Designing a minibinder against a putative Desulfovibrionaceae transcriptional regulator

The most distinctive residue at this site is a tryptophan, its broad aromatic ring set in a loop among acidic side chains. It belongs to the target, a putative transcriptional regulator from Desulfovibrionaceae, of which this sequence may be just one domain: MKDTIKRIVAVQAAEAPYTVAVTWEGGQSIRVDLGSLLGRTPVFAPLREASLFRQVQVGEDGWEIVWPGSEDLAVDAHHLARLAMEQSGEAMPPETFRAWRAAHGLSLTRAAQVLGLSRRTVAYYESGARVIPKVVRLACKGAETELRA

The starting binder is a helical miniprotein of 63 residues: MLTRKERKIIFYSNKFLSQILEENGDDLSDDEILEKIYEKVKKNLDLGMSYEKYKELIKSVFQ

The two are predicted to dock like this:
């Protein structure tokens, strides 16, 4: 039985601004742009300084990446993996899913019925506990004709 | 912002959620899932947190 959340084995700042290259267990390496996260997270303000940003390190047991100076300067592996999938176009952001459901006046239960999913799955998508696969994004768009009727 | 300890708890909670859902499908109630996650987190971390306090943390993060 395999863990759906992999640990981080290496990280380094990339040449692009606010971007890290994250290497996961199994050797996969992916670039993750943290610019949006830095912009919406006030405690991350020091990371806008390139000299500090470049000091990124893998945290204990690979469950997060960290920067020196504060325990608050950290991003966990689950969040990084989700951002990587969103930026590659393989995952739908939770906030986009919430916006779609709200725009159509749907309860969690009705959204689940429309999409052919369990209510529990929809709740996990909106909380970010489970990554939202691309096929769900397509189903949301495909369902709009039915919802307008 | 969550403390470092709270972030670690949340990370392992998400990991164990995936394992529990894979093992049990949708056969468990939400409370049964949460209790199973709590027991796994408690075994893997020096948690020092009651189940009631753990539930409050999870609810505050995943509303």
């Amino acid at each position: 039985m395999k863990d759906t959340i992999k640990r981080i084995v290496a990280v380094q700042a990339a040449e692009a601004p606010y971007t890290v290259a994250v290497t996961w267990e199994g050797g996969q390496s992916i670039r993750v742009d943290l610019g949006s996260l830095l912009g919406r997270t006030p405690v991350f303000a020091p990371l806008r300084e390139a000299s500090l940003f470049r000091q990124v390190q893998v945290g204990e047991d690979g469950w997060e990446i960290v920067w020196p100076g504060s325990e608050d300067l950290a991003v966990d592996a689950h969040h990084l993996a989700r951002l990587a999938m969103e930026q590659s176009g393989e995952a739908m952001p939770p906030e986009t899913f919430r916006a779609w459901r709200a725009a159509h006046g749907l309860s969690l239960t009705r959204a689940a019925q429309v999409l052919g999913l369990s209510r529990r799955t929809v709740a996990y998508y909106e909380s970010g506990a489970r990554v939202i696969p691309k096929v769900v994004r397509l189903a949301c768009k495909g369902a709009e004709t039915e919802l307008r009727a | 912002m969550l403390t470092r300890k709270e972030r670690k708890i949340i990370f392992y909670s998400n990991k164990f959620l995936s394992q529990i859902l894979e093992e049990n499908g949708d056969d468990l109630s939400d409370d049964e899932i949460l209790e199973k996650i709590y027991e796994k987190v408690k075994k893997n971390l020096d948690l020092g947190m009651s189940y009631e306090k753990y539930k409050e943390l999870i609810k505050s993060v995943f509303q």

All structures here are computed, and each outcome comes from comparing predicted interfaces, with nothing measured. Every mutant is built on the incumbent, the best design so far, and judged against it. Mutations always refer to the binder.

The first mutant changes Tyr12 to Gly in helix 1, and it underperforms in silico. Neither it nor the starting design docks convincingly, so there are no contacts to compare. Glycine tends to destabilize helices, which may be the cost.

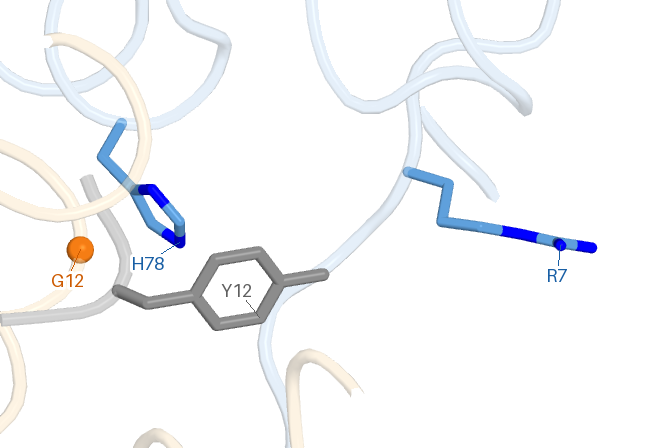
Tyr12 to Gly near target Arg7 and His78, with the old side chain gray, the new one orange and target residues blue. In every panel, a dashed line is a polar contact in that particular model; the text follows the consensus of the predictions, so the two can differ.

With Leu17 to Glu and Glu22 to Leu, both in helix 1, the modelled interface deteriorates. The pair moves a negative charge along the helix, but with placement still uncertain, contacts cannot explain the result. The starting design stays.

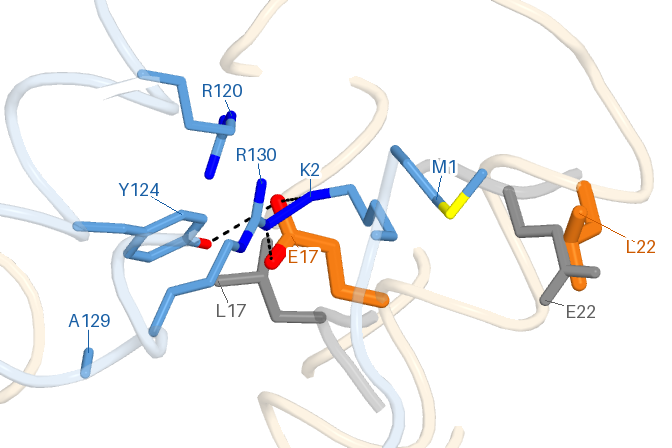
Leu17 to Glu and Glu22 to Leu, with target residues including Arg120, Tyr124 and Arg130.

Phe11 to Tyr, also in helix 1, outperforms the starting design in silico. The binder now adopts a credible pose, with Tyr11 against target Trp63, Asp76, Ala77 and His78. Tyrosine keeps the ring and adds a hydroxyl, which plausibly suits this partly aromatic, partly polar patch. This mutant becomes the incumbent.

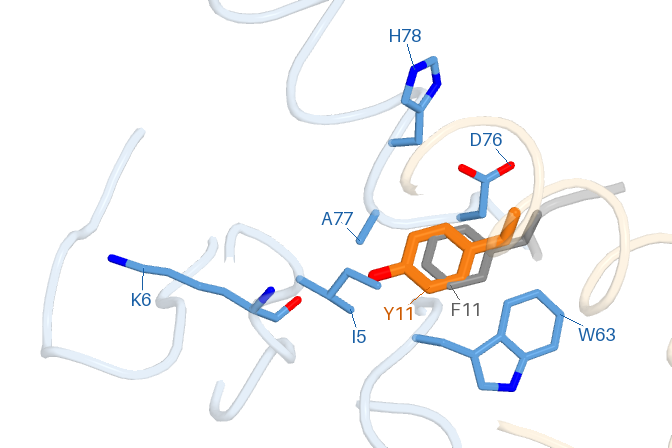
Phe11 to Tyr beside target Trp63, Asp76, Ala77 and His78.

Combining Met1 to Tyr at the N terminus with Ser29 to Asp in a loop makes the modelled interface deteriorate. Met1 rests on target Val43 and Asp72, while Ser29 only grazes target Arg120. An aspartate near that arginine sounds attractive, yet the pose turns unreliable, and either mutation could be responsible.

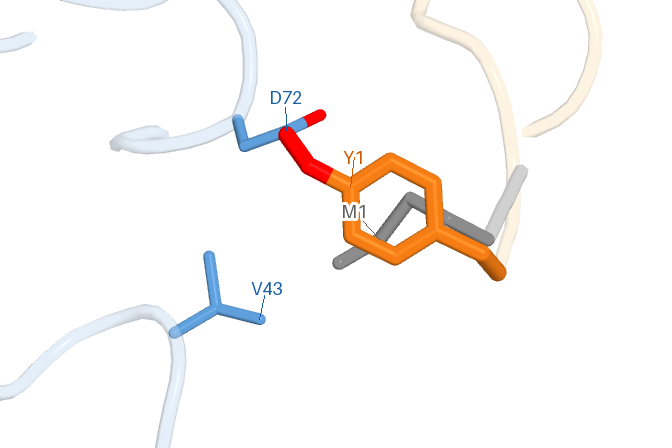
Met1 to Tyr beside target Val43 and Asp72.

Leu17 to Arg underperforms in silico. The leucine lies against target Tyr124, and with arginine the binder has no dependable placement. A long, charged side chain is probably a poor substitute for a compact hydrophobic one against that ring.

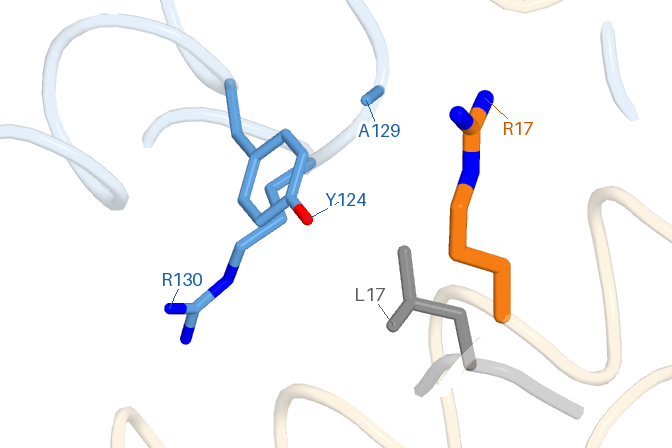
Leu17 to Arg near target Tyr124, Ala129 and Arg130.

Next come Arg7 to Met in helix 1 and Leu28 to Asp in a loop, and the modelled interface deteriorates sharply. In the incumbent, Arg7 lies along target Trp63, forms a salt bridge with Glu64 and hydrogen bonds to the Glu71 backbone. Methionine could mimic only the packing. Leu28 hydrogen bonds to target Arg120 through its backbone, so aspartate might act by disturbing the loop. Either could explain why the pose is lost.

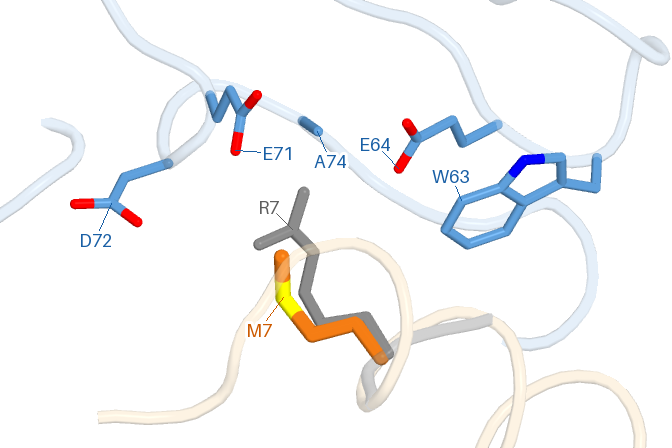
Arg7 to Met, laid onto the incumbent's pose, near target Trp63, Glu64 and Glu71.

The mutant with Asn14 to Ser in helix 1 and Phe62 to Ile in helix 3 underperforms in silico. Asn14 contacts target His78 and Ala129, and Phe62 also leans on Ala129. Both replacements are smaller and may leave that surface poorly covered, though their effects cannot be separated. No trustworthy pose remains.

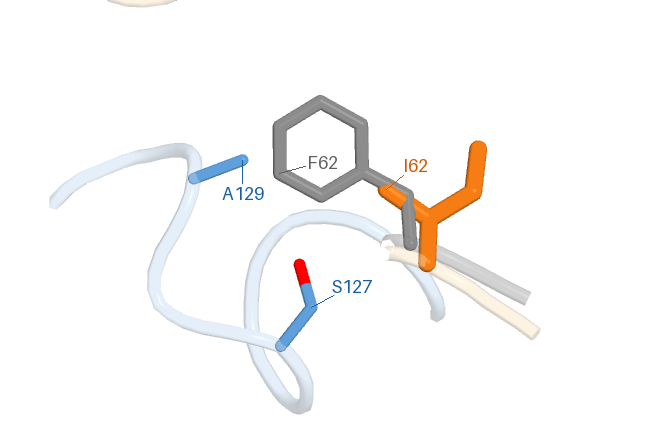
Phe62 to Ile, laid onto the incumbent's pose, near target Ser127 and Ala129.

Leu17 to Tyr underperforms by a wide margin in silico. Leucine's contact with target Tyr124 gives way to an uncertain placement, with no sign of a useful ring stack. Taken with the glutamate and arginine mutants, this suggests the position prefers a modestly sized, nonpolar side chain.

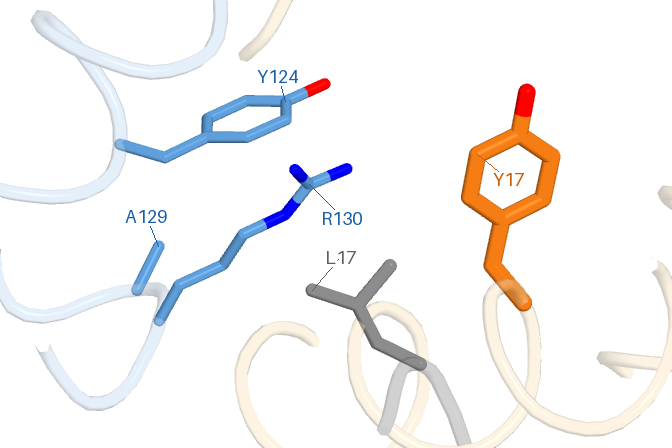
Leu17 to Tyr near target Tyr124, Ala129 and Arg130.

On changing Ile33 to Glu in helix 2, the modelled interface deteriorates badly. Isoleucine packs against target Arg120, and although glutamate could in principle pair with it, the binder no longer settles in place. The position probably needs hydrophobic bulk, whether for the arginine's aliphatic stem or for the binder's own core.

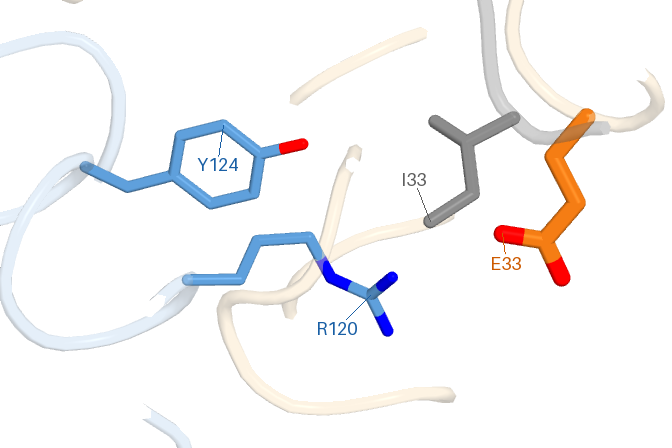
Ile33 to Glu, laid onto the incumbent's pose, near target Arg120 and Tyr124.

Asn14 to Lys together with Ile33 to Leu greatly outperforms the incumbent in silico. Lys14 keeps asparagine's partners, target His78 and Ala129, while offering a longer aliphatic stem. Leu33 stays on target Arg120 and also reaches Tyr124, and binder Leu17 picks up target Ala129 and Arg130. Both new residues favor helices more than the old ones, which may help too. The credit is shared, and both are carried forward.

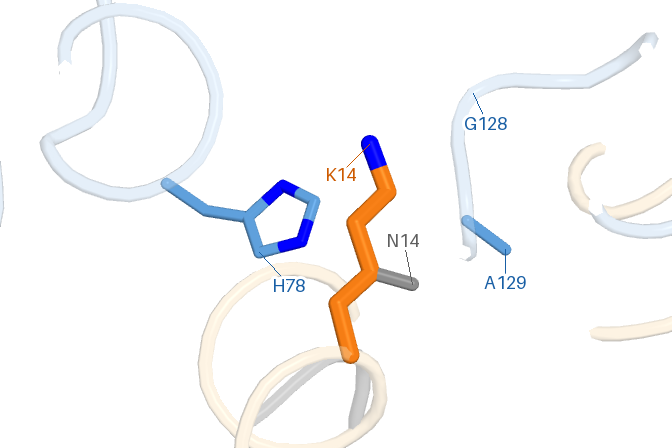
Asn14 to Lys beside target His78, Gly128 and Ala129.

With Lys14 to Arg and Leu33 back to Ile, the modelled interface deteriorates. Arg14 still meets target His78 and Ala129, but Ile33 touches only Arg120. Binder Tyr12 and Phe16 also lose target Ile5, and Leu17 loses Arg130. These conservative swaps seem to shift the wider fit, so Lys14 and Leu33 stay.

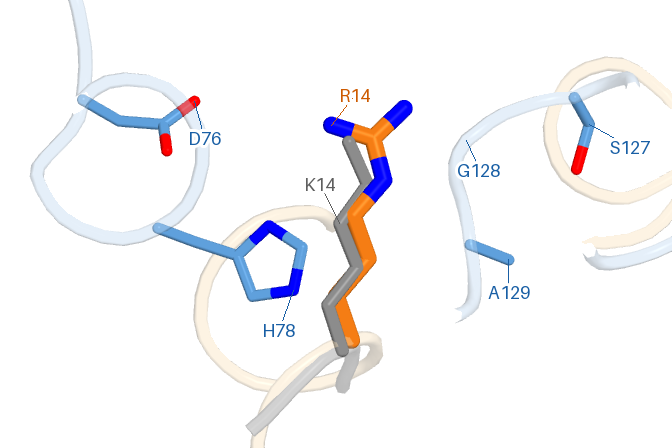
Lys14 to Arg near target Asp76, His78 and Ala129.

At the two ends of the chain, Met1 to His and Gln63 to Asp improve the modelled interface. Residue 1 just brushes target Asp72 before and after, and binder residue 63 trades a glancing contact with target Ser127 for one with Tyr124. Leu33 actually loses target Tyr124, so the contacts do not account for the gain. Both mutations join the incumbent.

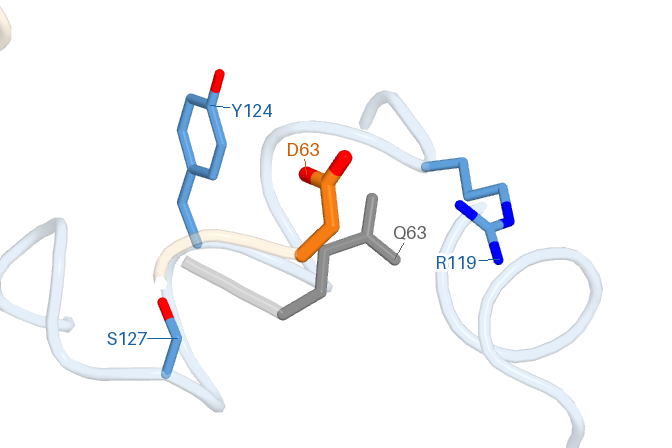
Gln63 to Asp near target Arg119, Tyr124 and Ser127.

Tyr11 to Ala with Leu21 to Gln, both in helix 1, underperforms heavily in silico. Alanine keeps target Trp63 and Asp76 but gives up Ile5, Ala77 and His78, while binder Lys15 loses target His78 and Phe16 loses Ile5. Gln21 retains leucine's packing on target Arg130, adds a hydrogen bond to it and reaches Tyr124, which Leu33 also regains. Those gains do not compensate. The missing ring is the likelier cause, though it is not tested alone.

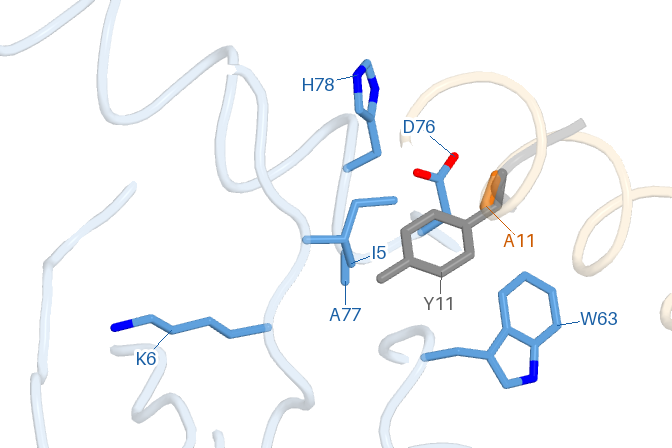
Tyr11 to Ala near target Ile5, Trp63, Asp76, Ala77 and His78.

The modelled interface improves with Ser18 to Glu in helix 1 and Asn44 to Arg in helix 2. Serine has no lasting target contact, whereas the longer glutamate hydrogen bonds to target His78. Residue 44 stays clear of the target in both forms. Binder Tyr12 gains target Trp63 as Tyr11 lets go of Ile5. The new hydrogen bond is the most visible explanation, but Arg44 could contribute indirectly, and both are kept.

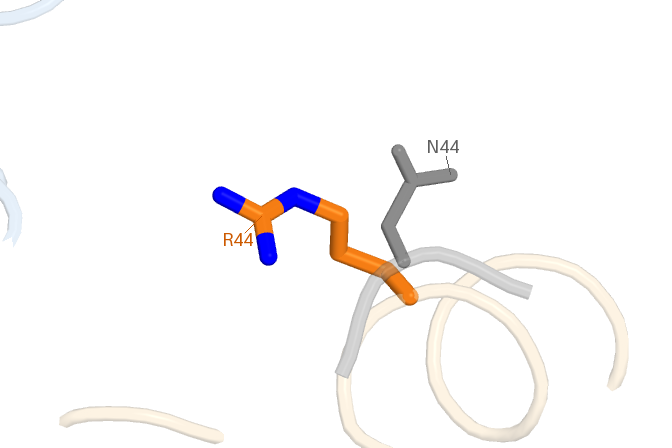
Asn44 to Arg, with no target residue close enough to be drawn.

Lys5 to His in helix 1 plus Lys59 to Arg in helix 3 leaves the modelled interface essentially unchanged. Neither position engages the target consistently before or after, which fits the neutral result. The incumbent stands.

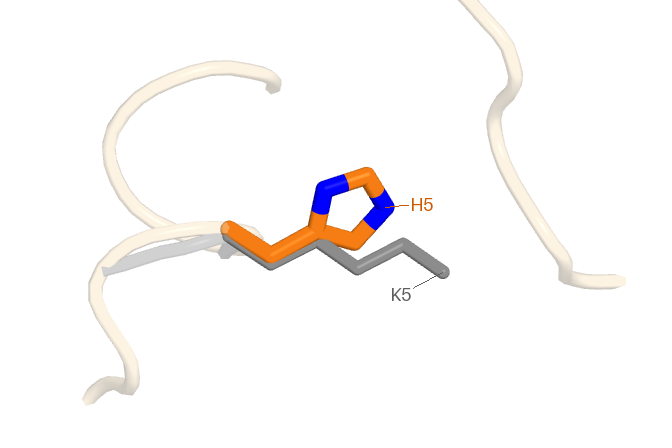
Lys5 to His, with no target residue near enough to show.

Pairing Lys15 to Asn in helix 1 with Asp26 to Tyr in a loop underperforms severely in silico. Lys15 spans target Ile5 and His78, and Asp26 hydrogen bonds to target Ser118 and Thr121 while forming a salt bridge with Arg120. Asparagine has less reach, and tyrosine replaces a compact carboxylate with a neutral ring. Either could be why the docking becomes unreliable.

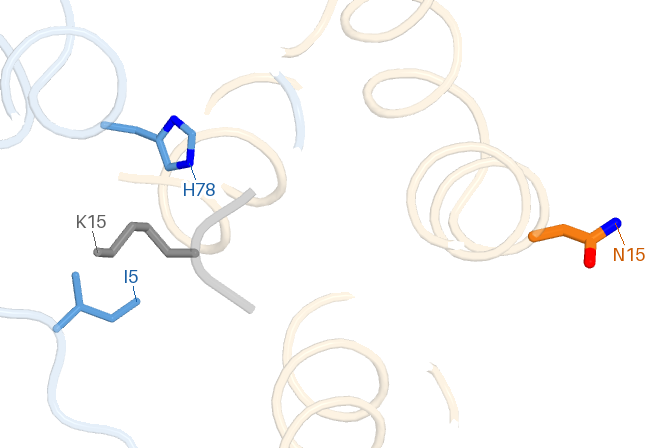
Lys15 to Asn, laid onto the incumbent's pose, near target Ile5 and His78.

With Leu2 to Arg near the N terminus and Arg7 to His, the modelled interface deteriorates markedly. Leu2 has no stable target contact, but Arg7 covers target Trp63, bonds to the Glu71 backbone and now pairs with Asp72. Histidine is shorter and mostly neutral, so it is the stronger suspect for the lost pose.

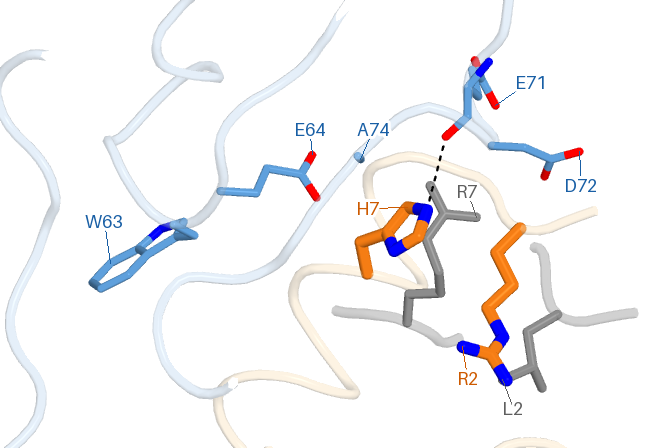
Arg7 to His and Leu2 to Arg, with target residues including Trp63, Glu71 and Asp72.

Arg4 to Met and Tyr12 to Arg, both in helix 1, fall far short of the incumbent in silico. Arg4 lies against target Trp63 and Glu71 and forms a salt bridge with Glu64, while Tyr12 covers target Ile5 and Trp63. The mutant gives up a charge pair and an aromatic contact together, and no convincing pose survives.

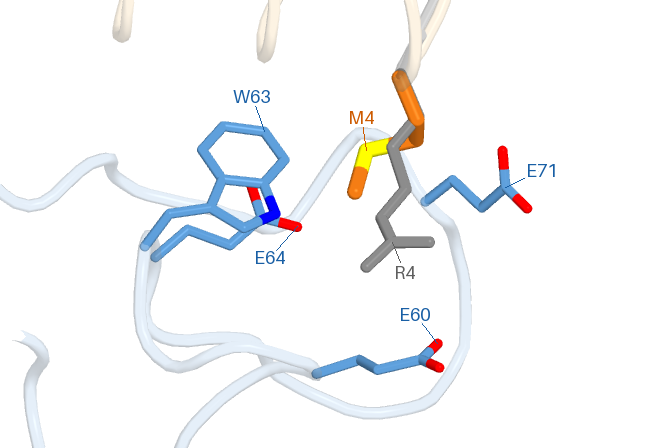
Arg4 to Met, laid onto the incumbent's pose, near target Trp63, Glu64 and Glu71.

The best design overall is the incumbent carrying His1, Tyr11, Lys14, Glu18, Leu33, Arg44 and Asp63. It far outperforms the start in silico and has a confidently predicted interface: HLTRKERKIIYYSKKFLEQILEENGDDLSDDELLEKIYEKVKKRLDLGMSYEKYKELIKSVFD

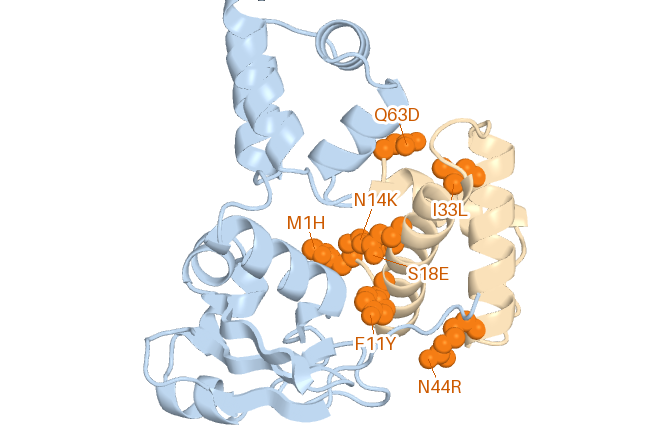
The final complex, with the target pale blue, the binder pale orange and side chains that differ from the start as orange spheres.

The predictions favor a binder whose first helix surrounds target Trp63 with aromatic and long basic side chains. Binder Tyr11, the only gain traced to a single mutation, links that ring to target Asp76, Ala77 and His78, while Tyr12 and Phe16 cover target Ile5. Binder Arg4, Arg7 and Lys8 pack against the tryptophan and pair with target Glu64, Asp72 and Asp61, respectively. Around target His78, the preferred design offers lysine stems at positions 14 and 15 and a glutamate hydrogen bond from 18.

Across the rest of the site, the models favor leucines at binder positions 17, 21 and 33 and phenylalanine at 62, covering target Arg120, Tyr124, Ala129 and Arg130. Acidic partners for target Arg120 come from binder Asp26 and Asp30, and binder Lys40 pairs with target Asp3. The predictions argue against charge or a large ring at 17, and against glutamate at 33. With less certainty, since these mutations come in pairs, they also discourage shrinking Tyr11 or giving up the charges at 4, 7 and 26.